Mutating a nanobody against a DUF1934 protein

The target was a DUF1934 domain-containing protein from Eubacteriales: MKKKDVFISIIGKQITNDDSETSELYTNGTFYKQNDCYYIAYDETEASGFEGSRTVVKVSGSDKVIMMRSGSASSHLIMENNRRCVGQYGIDKGQLFIGVTTEEISNQLDEDGGKLYFRYQLDLNAKNISTNEVFITVQDR

The starting nanobody, numbered sequentially like the target, was: QVQLVESGGALVQPGGSLRLSCAASGFTIKKRIMRWYRQAPGKEREWVAGMYIRLSLTSYEDSVKGRFTISRDDARNTVYLQMNSLKPEDTAVYYCNVYMGKEYWGQGTQVTVSS

Modelled complex:
Amino acid sequence: MKKKDVFISIIGKQITNDDSETSELYTNGTFYKQNDCYYIAYDETEASGFEGSRTVVKVSGSDKVIMMRSGSASSHLIMENNRRCVGQYGIDKGQLFIGVTTEEISNQLDEDGGKLYFRYQLDLNAKNISTNEVFITVQDR
Amino acid sequence: QVQLVESGGALVQPGGSLRLSCAASGFTIKKRIMRWYRQAPGKEREWVAGMYIRLSLTSYEDSVKGRFTISRDDARNTVYLQMNSLKPEDTAVYYCNVYMGKEYWGQGTQVTVSS
């Protein structure tokens, strides 16, 4: 499958101890399949607060999602069913290792696009930081 | 227009404490990684601490770990650096920083640790 120019909608919901927040990003990006995994790639904008970063979401069936951000901000989050994975946040020259516990992955993507949903919790040393939901829609342009 | 304004720098004795403030305008700090840097006379500017504001995730340069604490007040759109157990080698101009497509810097606030 060749890389396709697509329209991407990303809705993120994040609940912390202090509040909850919903973010919405509507952008153009690329969508492709490689080694039986779907890839959704896009540049962050001011709307997300990570302008100057690029995000790639790699999806393997309904079992695993890897969300990678690089550039001005960096992170590497691994969501796997039935596992607590160790993810990483970069804060300038410092790195933090963070726990990622996946609650749900729903993959309704095919080669024409579709929908991806996942929900996970972040922790630092077993102390809950946030609960996160991500809704991604991929459409041909 | 994006602005960062540091304040709170002062002359203090070794072992003392000081709290720096960085008031931000023209953007909301909530979704940002906010950073503190410092520059001592004749040295390059060096990273001191950073905070991913929304998640309250912090990281520190080794020489300040356990002594400095970064925090924020979202309502005032302000980031703080609490500096405890100050040493003469902490003497520097302290700068607040954010990256939003390019680097934005404040004008700095002078911290002097001397007996």

All structures and binding outcomes here were computed, and none was measured.

Round 1 made K30E, L57G and Y99W in the starting nanobody, the first parent. Lys30 had a salt bridge to target Asp19, Leu57 lay against target Tyr89, Leu96 and Ile98, and Tyr99 met target Ser72. The mutations shifted predicted binding very unfavorably and were dropped. No reliable pose emerged, perhaps because Glu30 faced a like charge and glycine left a hydrophobic patch uncovered.

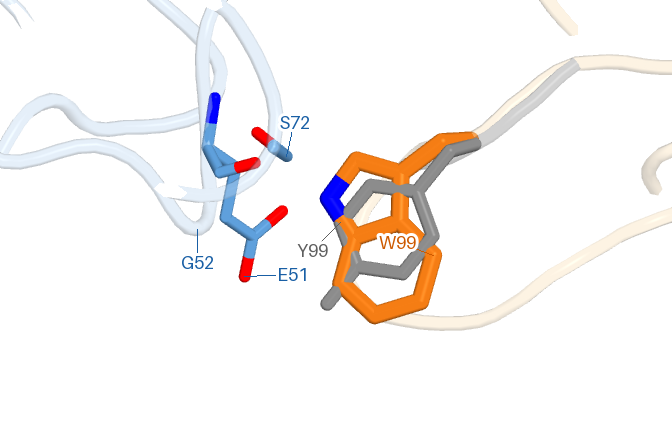
Y99W overlaid on the parent's pose near target Glu51, Gly52 and Ser72, with the old side chain gray, the new one orange and the target blue. Throughout, dashed lines are the polar contacts of just the one model drawn; only those that persist from model to model count as bonds in the text.

Round 2 tried R54G, L55S and L57F, all in CDR2. Arg54 hydrogen-bonded to target Gln14 and paired with target Asp19 and Glu21, while Leu55 touched target Gln14, Tyr89 and Ile129, beside Leu57's patch. The set was a large predicted loss. The model could not place the variant, which had given up both a charged anchor and a hydrophobic one.

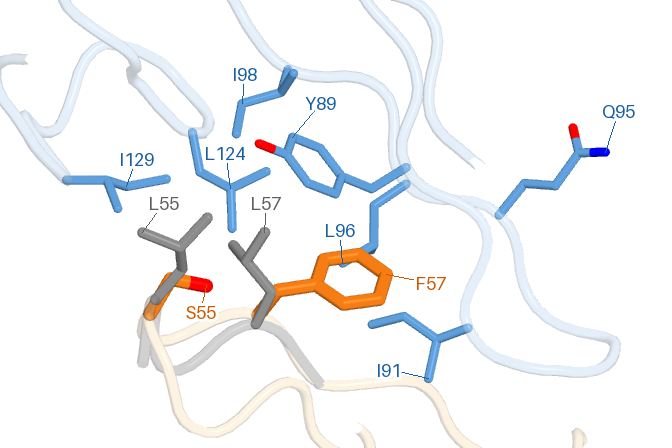
L57F and L55S overlaid on the parent's pose near target Tyr89, Leu96 and Ile129.

Round 3 combined R32Y, G50Y and Y52H. Arg32 bonded to the backbone of target Gly49, Gly50 grazed target Ile91, and Tyr52 rested on target Phe50 and Tyr89. The binder was now expected to bind much less readily. Its placement was uncertain, but tyrosine may have been too bulky for position 50.

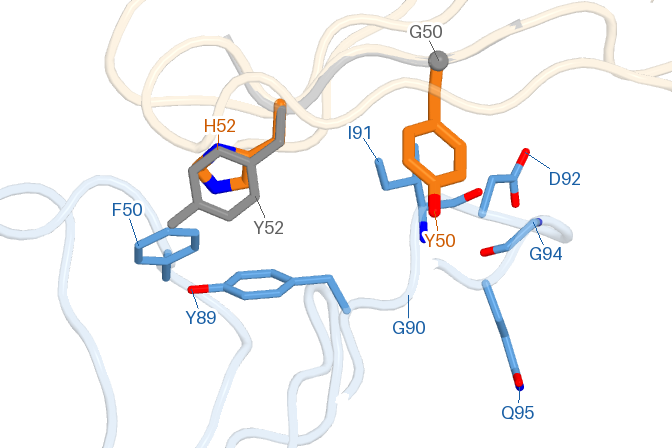
Y52H and G50Y overlaid on the parent's pose near target Phe50, Tyr89 and Ile91.

Round 4 introduced K31G, S59P and G101S. Lys31 engaged target Glu21 and the Ala47 backbone, Ser59 touched target Ile91, and Gly101 brushed target Glu51. In the model, this looked like a far worse binder than the parent, with no dependable pose. Proline removes a backbone NH and could have distorted the strand following CDR2.

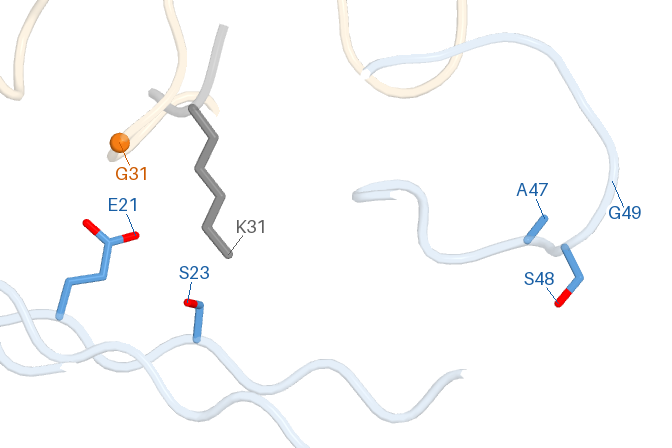
K31G near target Glu21 and Ala47.

Round 5 put K31G with L55G and G101R, changing the residues beside target Glu21, Ile129 and Glu51, respectively. The variant was predicted to be a much weaker binder and found no convincing position. Any attraction between arginine and target Glu51 apparently could not offset the other changes.

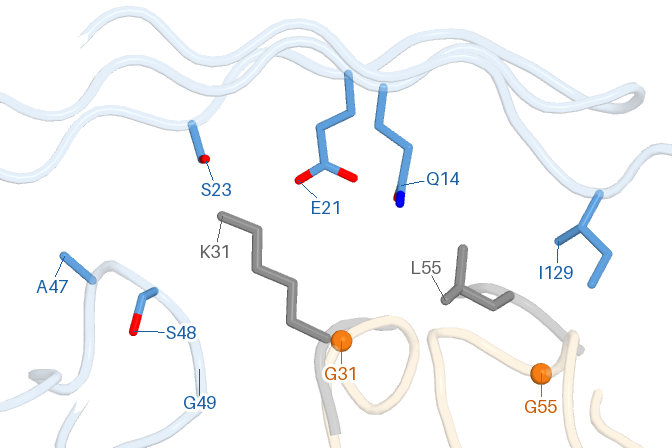
L55G and K31G overlaid on the parent's pose near target Gln14, Glu21 and Ile129.

Round 6 tested K31F, R32M and Y52M, replacing CDR1's links to target Glu21 and Gly49 and the ring against target Phe50 and Tyr89. Computed binding moved sharply the wrong way, and the pose was unresolved. Removing two positive charges near an acidic surface may have contributed.

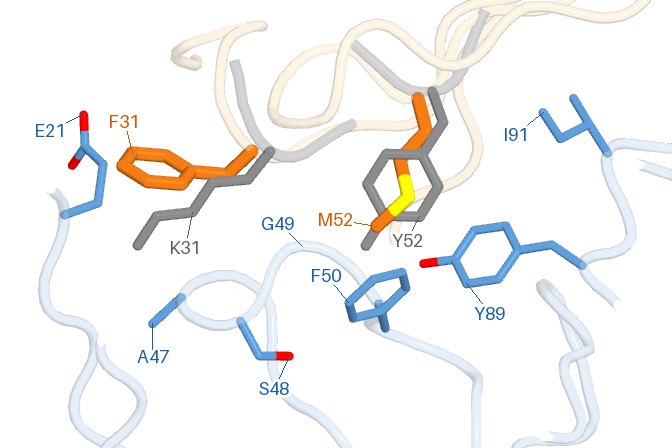
Y52M and K31F near target Glu21, Phe50 and Tyr89.

Round 7 brought I33V, Y52L and R54S. Ile33 only skimmed target Ala73, Gly90 and Ile91, while Tyr52 and Arg54 held their aromatic and polar contacts. This was a heavy loss for predicted binding, without a trustworthy pose. Serine presumably could not replace arginine's reach or charge.

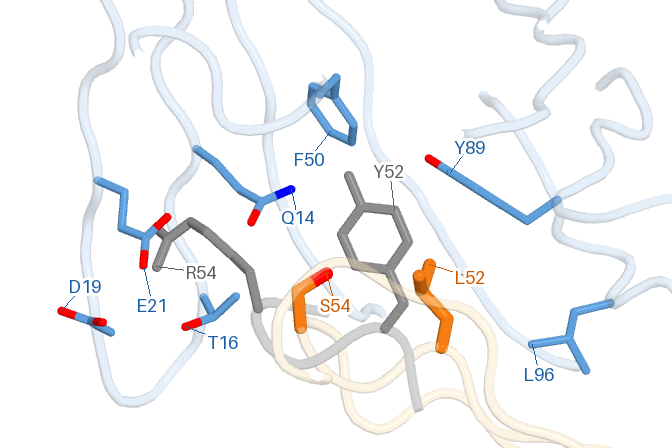
Y52L and R54S near target Gln14, Asp19, Glu21 and Tyr89.

Round 8, still on the starting design, made G50A, L57F and T58S. Gly50 and Thr58 lightly touched target Ile91, and Leu57 covered target Tyr89, Leu96 and Ile98. The binder was predicted to bind more readily and became the parent. In a shifted pose, Phe57 lay on target Ile91 and Leu96, Ala50 grazed target Asp92, and Ser58 had no lasting contact. Tyr52 left target Phe50 and Tyr89 for Ile91 and the Asp92 backbone, and Lys30 added a salt bridge to target Glu21. This rearrangement may explain the gain, and it suggests that L57F alone had not sunk round 2.

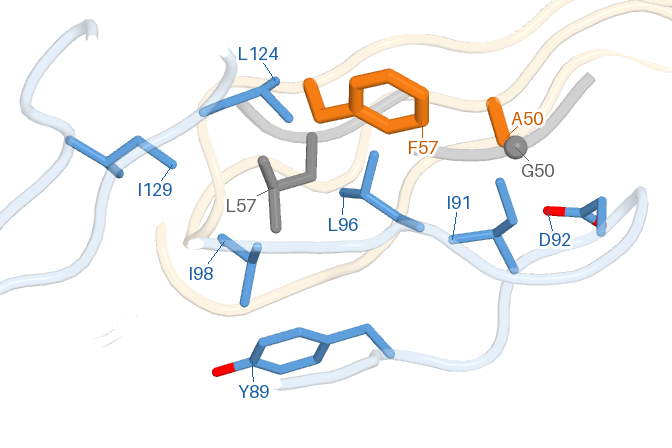
L57F and G50A near target Ile91, Asp92 and Leu96.

Round 9 applied L55N, Y99E and G101F where the new parent met target Tyr89, Ser72 and Glu51, respectively. The variant looked far worse in the prediction and could not be placed reliably. Asparagine would cover an aromatic ring poorly, and Glu99 might have repelled target Glu51.

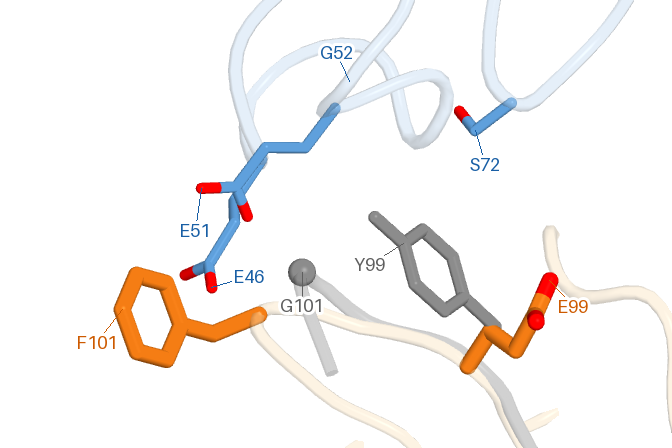
Y99E and G101F overlaid on the parent's pose near target Glu51 and Ser72.

Round 10 made K30Y, K31H, R32S and F57W. Lys30 paired with target Asp19 and Glu21, Lys31 and Arg32 made only glancing contacts, and Phe57 sat on target Ile91 and Leu96. The computed result was a much weaker binder with no clear pose. Stripping CDR1 of positive charge or crowding position 57 could each have been responsible.

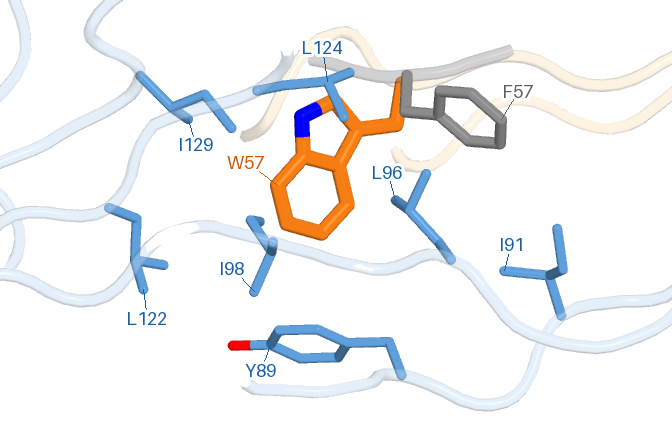
F57W overlaid on the parent's pose near target Tyr89, Ile91 and Leu96.

Round 11 tried K31P, R54Q and G101A. Lys31 and Gly101 were marginal contacts, while Arg54 in this parent bonded to target Gln14 and the Ser48 backbone and leaned on target Phe50. Predicted binding shifted unfavorably, and the parent stayed. The pose moved, bringing Pro31 against target Phe50 and Ala73, and Gln54 against target Phe50 and Tyr89. These contacts apparently did not repay losing the Ser48 bond and Phe57's hold on target Ile91.

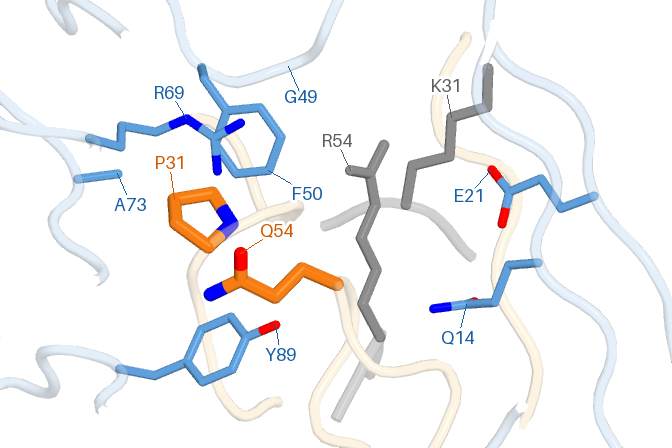
R54Q and K31P near target Gln14, Phe50, Ala73 and Tyr89.

Round 12 combined the reversions A50G and F57L with S58A and S59T. Ala50 grazed target Asp92, Phe57 covered target Ile91 and Leu96, and neither serine had a steady partner. The set was a predicted gain and became the parent. The pose shifted again: Leu57 regained its original patch and Arg35 bonded to target Ser72, though Lys30 lost its salt bridges. Thr59 hydrogen-bonded to the backbone of target Ile91 and nestled against Ile91, Gly94 and Leu96. Threonine's hydroxyl and methyl plausibly suited this mix of exposed backbone and hydrophobic side chains, although its effect was not isolated.

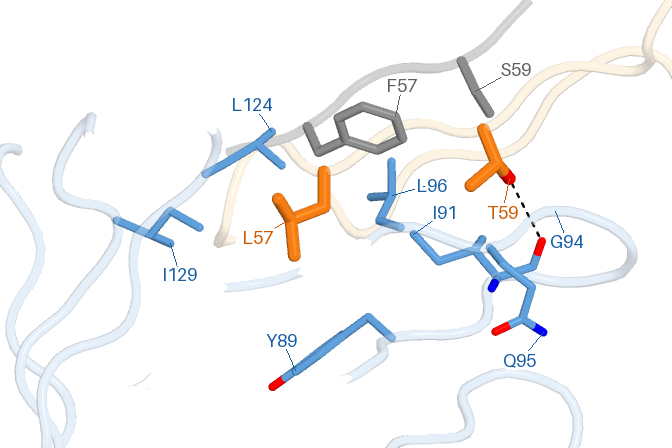
F57L and S59T near target Tyr89, Ile91, Gly94 and Leu96.

Round 13 introduced R35K, Y52W, T59S and Y99W. Arg35 held target Ser72 and Asp92, Tyr52 touched target Phe50, Thr59 lay along target Ile91, Gly94 and Leu96, and Tyr99 brushed target Glu51. The binder was expected to bind far less readily. Both tryptophans added contacts, but Lys35 kept neither the hydrogen bond nor the salt bridge, and Ser59 lost the backbone bond and target Leu96. Those specific interactions seemed to matter more than added bulk.

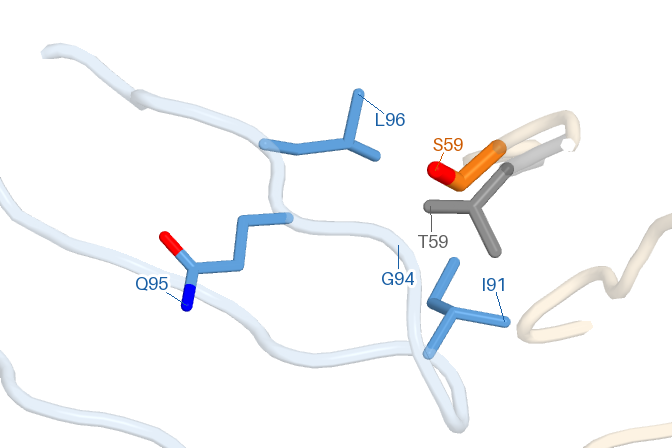
T59S near target Ile91, Gly94 and Leu96.

Round 14 tested I33W, M100L and G101H. Ile33 touched target Ala73, while Met100 and Gly101 skimmed target Glu46 and Glu51. The variant looked like a far worse binder in the model. With no credible pose, contacts could not explain why.

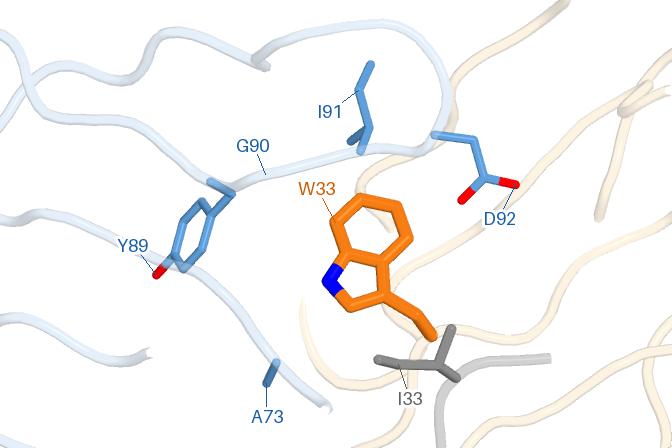
I33W near target Ala73, Tyr89 and Ile91.

Round 15 joined I33W with R32Q and Y52I. Arg32 had a salt bridge to target Glu46, Ile33 met target Ala73, and Tyr52 met target Phe50. The variant was predicted to be a stronger binder and became the parent. Trp33 spread across target Phe50, Ala73, Ser74, Tyr89 and Ile91, and Ile52 fitted against target Tyr89, Ile91 and Leu96. Lys30 recovered target Asp19, while Arg32's salt bridge and Arg35's link to target Asp92 disappeared. The smaller residue at 52 may have made room for tryptophan, though round 14 could instead have failed through its CDR3 mutations.

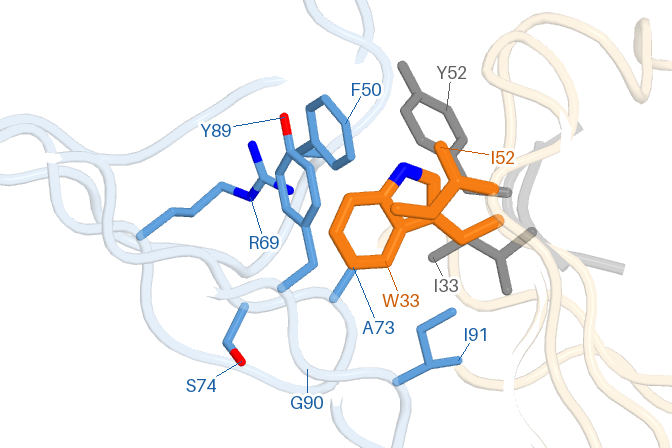
I33W and Y52I near target Phe50, Ala73, Tyr89 and Ile91.

Round 16 made R54Y, L55T and Y99P. Arg54 engaged target Gln14, Asp19 and Glu21, Leu55 lay on target Tyr89 and Ile129, and Tyr99 touched target Gly52. The mutations shifted predicted binding strongly for the worse and were dropped. No pose was dependable, plausibly because tyrosine could not form salt bridges and threonine offered less hydrophobic surface.

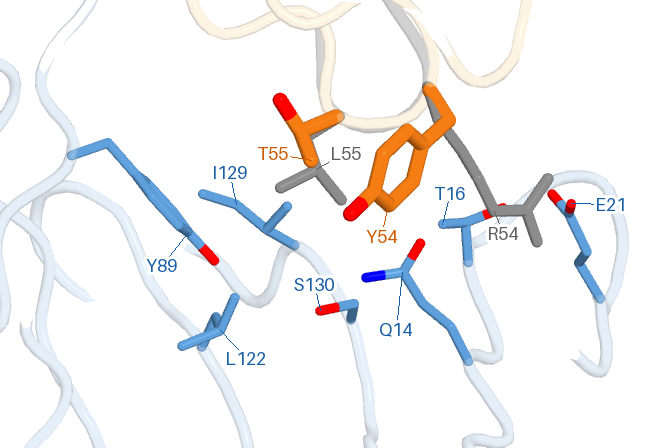
R54Y and L55T overlaid on the parent's pose near target Gln14, Glu21, Tyr89 and Ile129.

The best design came from round 15. It carried R32Q, I33W, Y52I, T58A and S59T, had a confidently modelled interface, and was predicted to bind far better than the start: QVQLVESGGALVQPGGSLRLSCAASGFTIKKQWMRWYRQAPGKEREWVAGMIIRLSLATYEDSVKGRFTISRDDARNTVYLQMNSLKPEDTAVYYCNVYMGKEYWGQGTQVTVSS

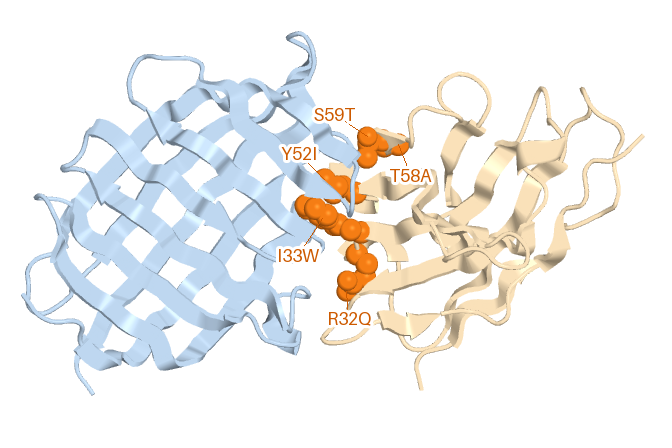
The final complex, with the target pale blue, the binder pale orange and side chains that differ from the start as orange spheres.

The predictions favored a binder that covered the target's hydrophobic surface at Phe50, Tyr89, Ile91, Leu96 and Ile129, using a large aromatic at 33, branched aliphatic residues at 52, 55 and 57, and threonine at 59. Around that core, they favored Arg54 and Lys30 facing the target's acidic Asp19 and Glu21 region, Arg35 bonding to target Ser72, and framework Tyr37 and Trp47 beside target Asp92.

Every variant that replaced binder Arg54, Leu55, Lys31, Tyr99 or Gly101 fared worse, and Gly101 ended up in a backbone hydrogen bond with target Glu51. The predictions therefore argued against disturbing these residues, adding acidic side chains near the target's acidic patches, or placing bulk at 50. Because mutations always came in groups, each preference remains an inference.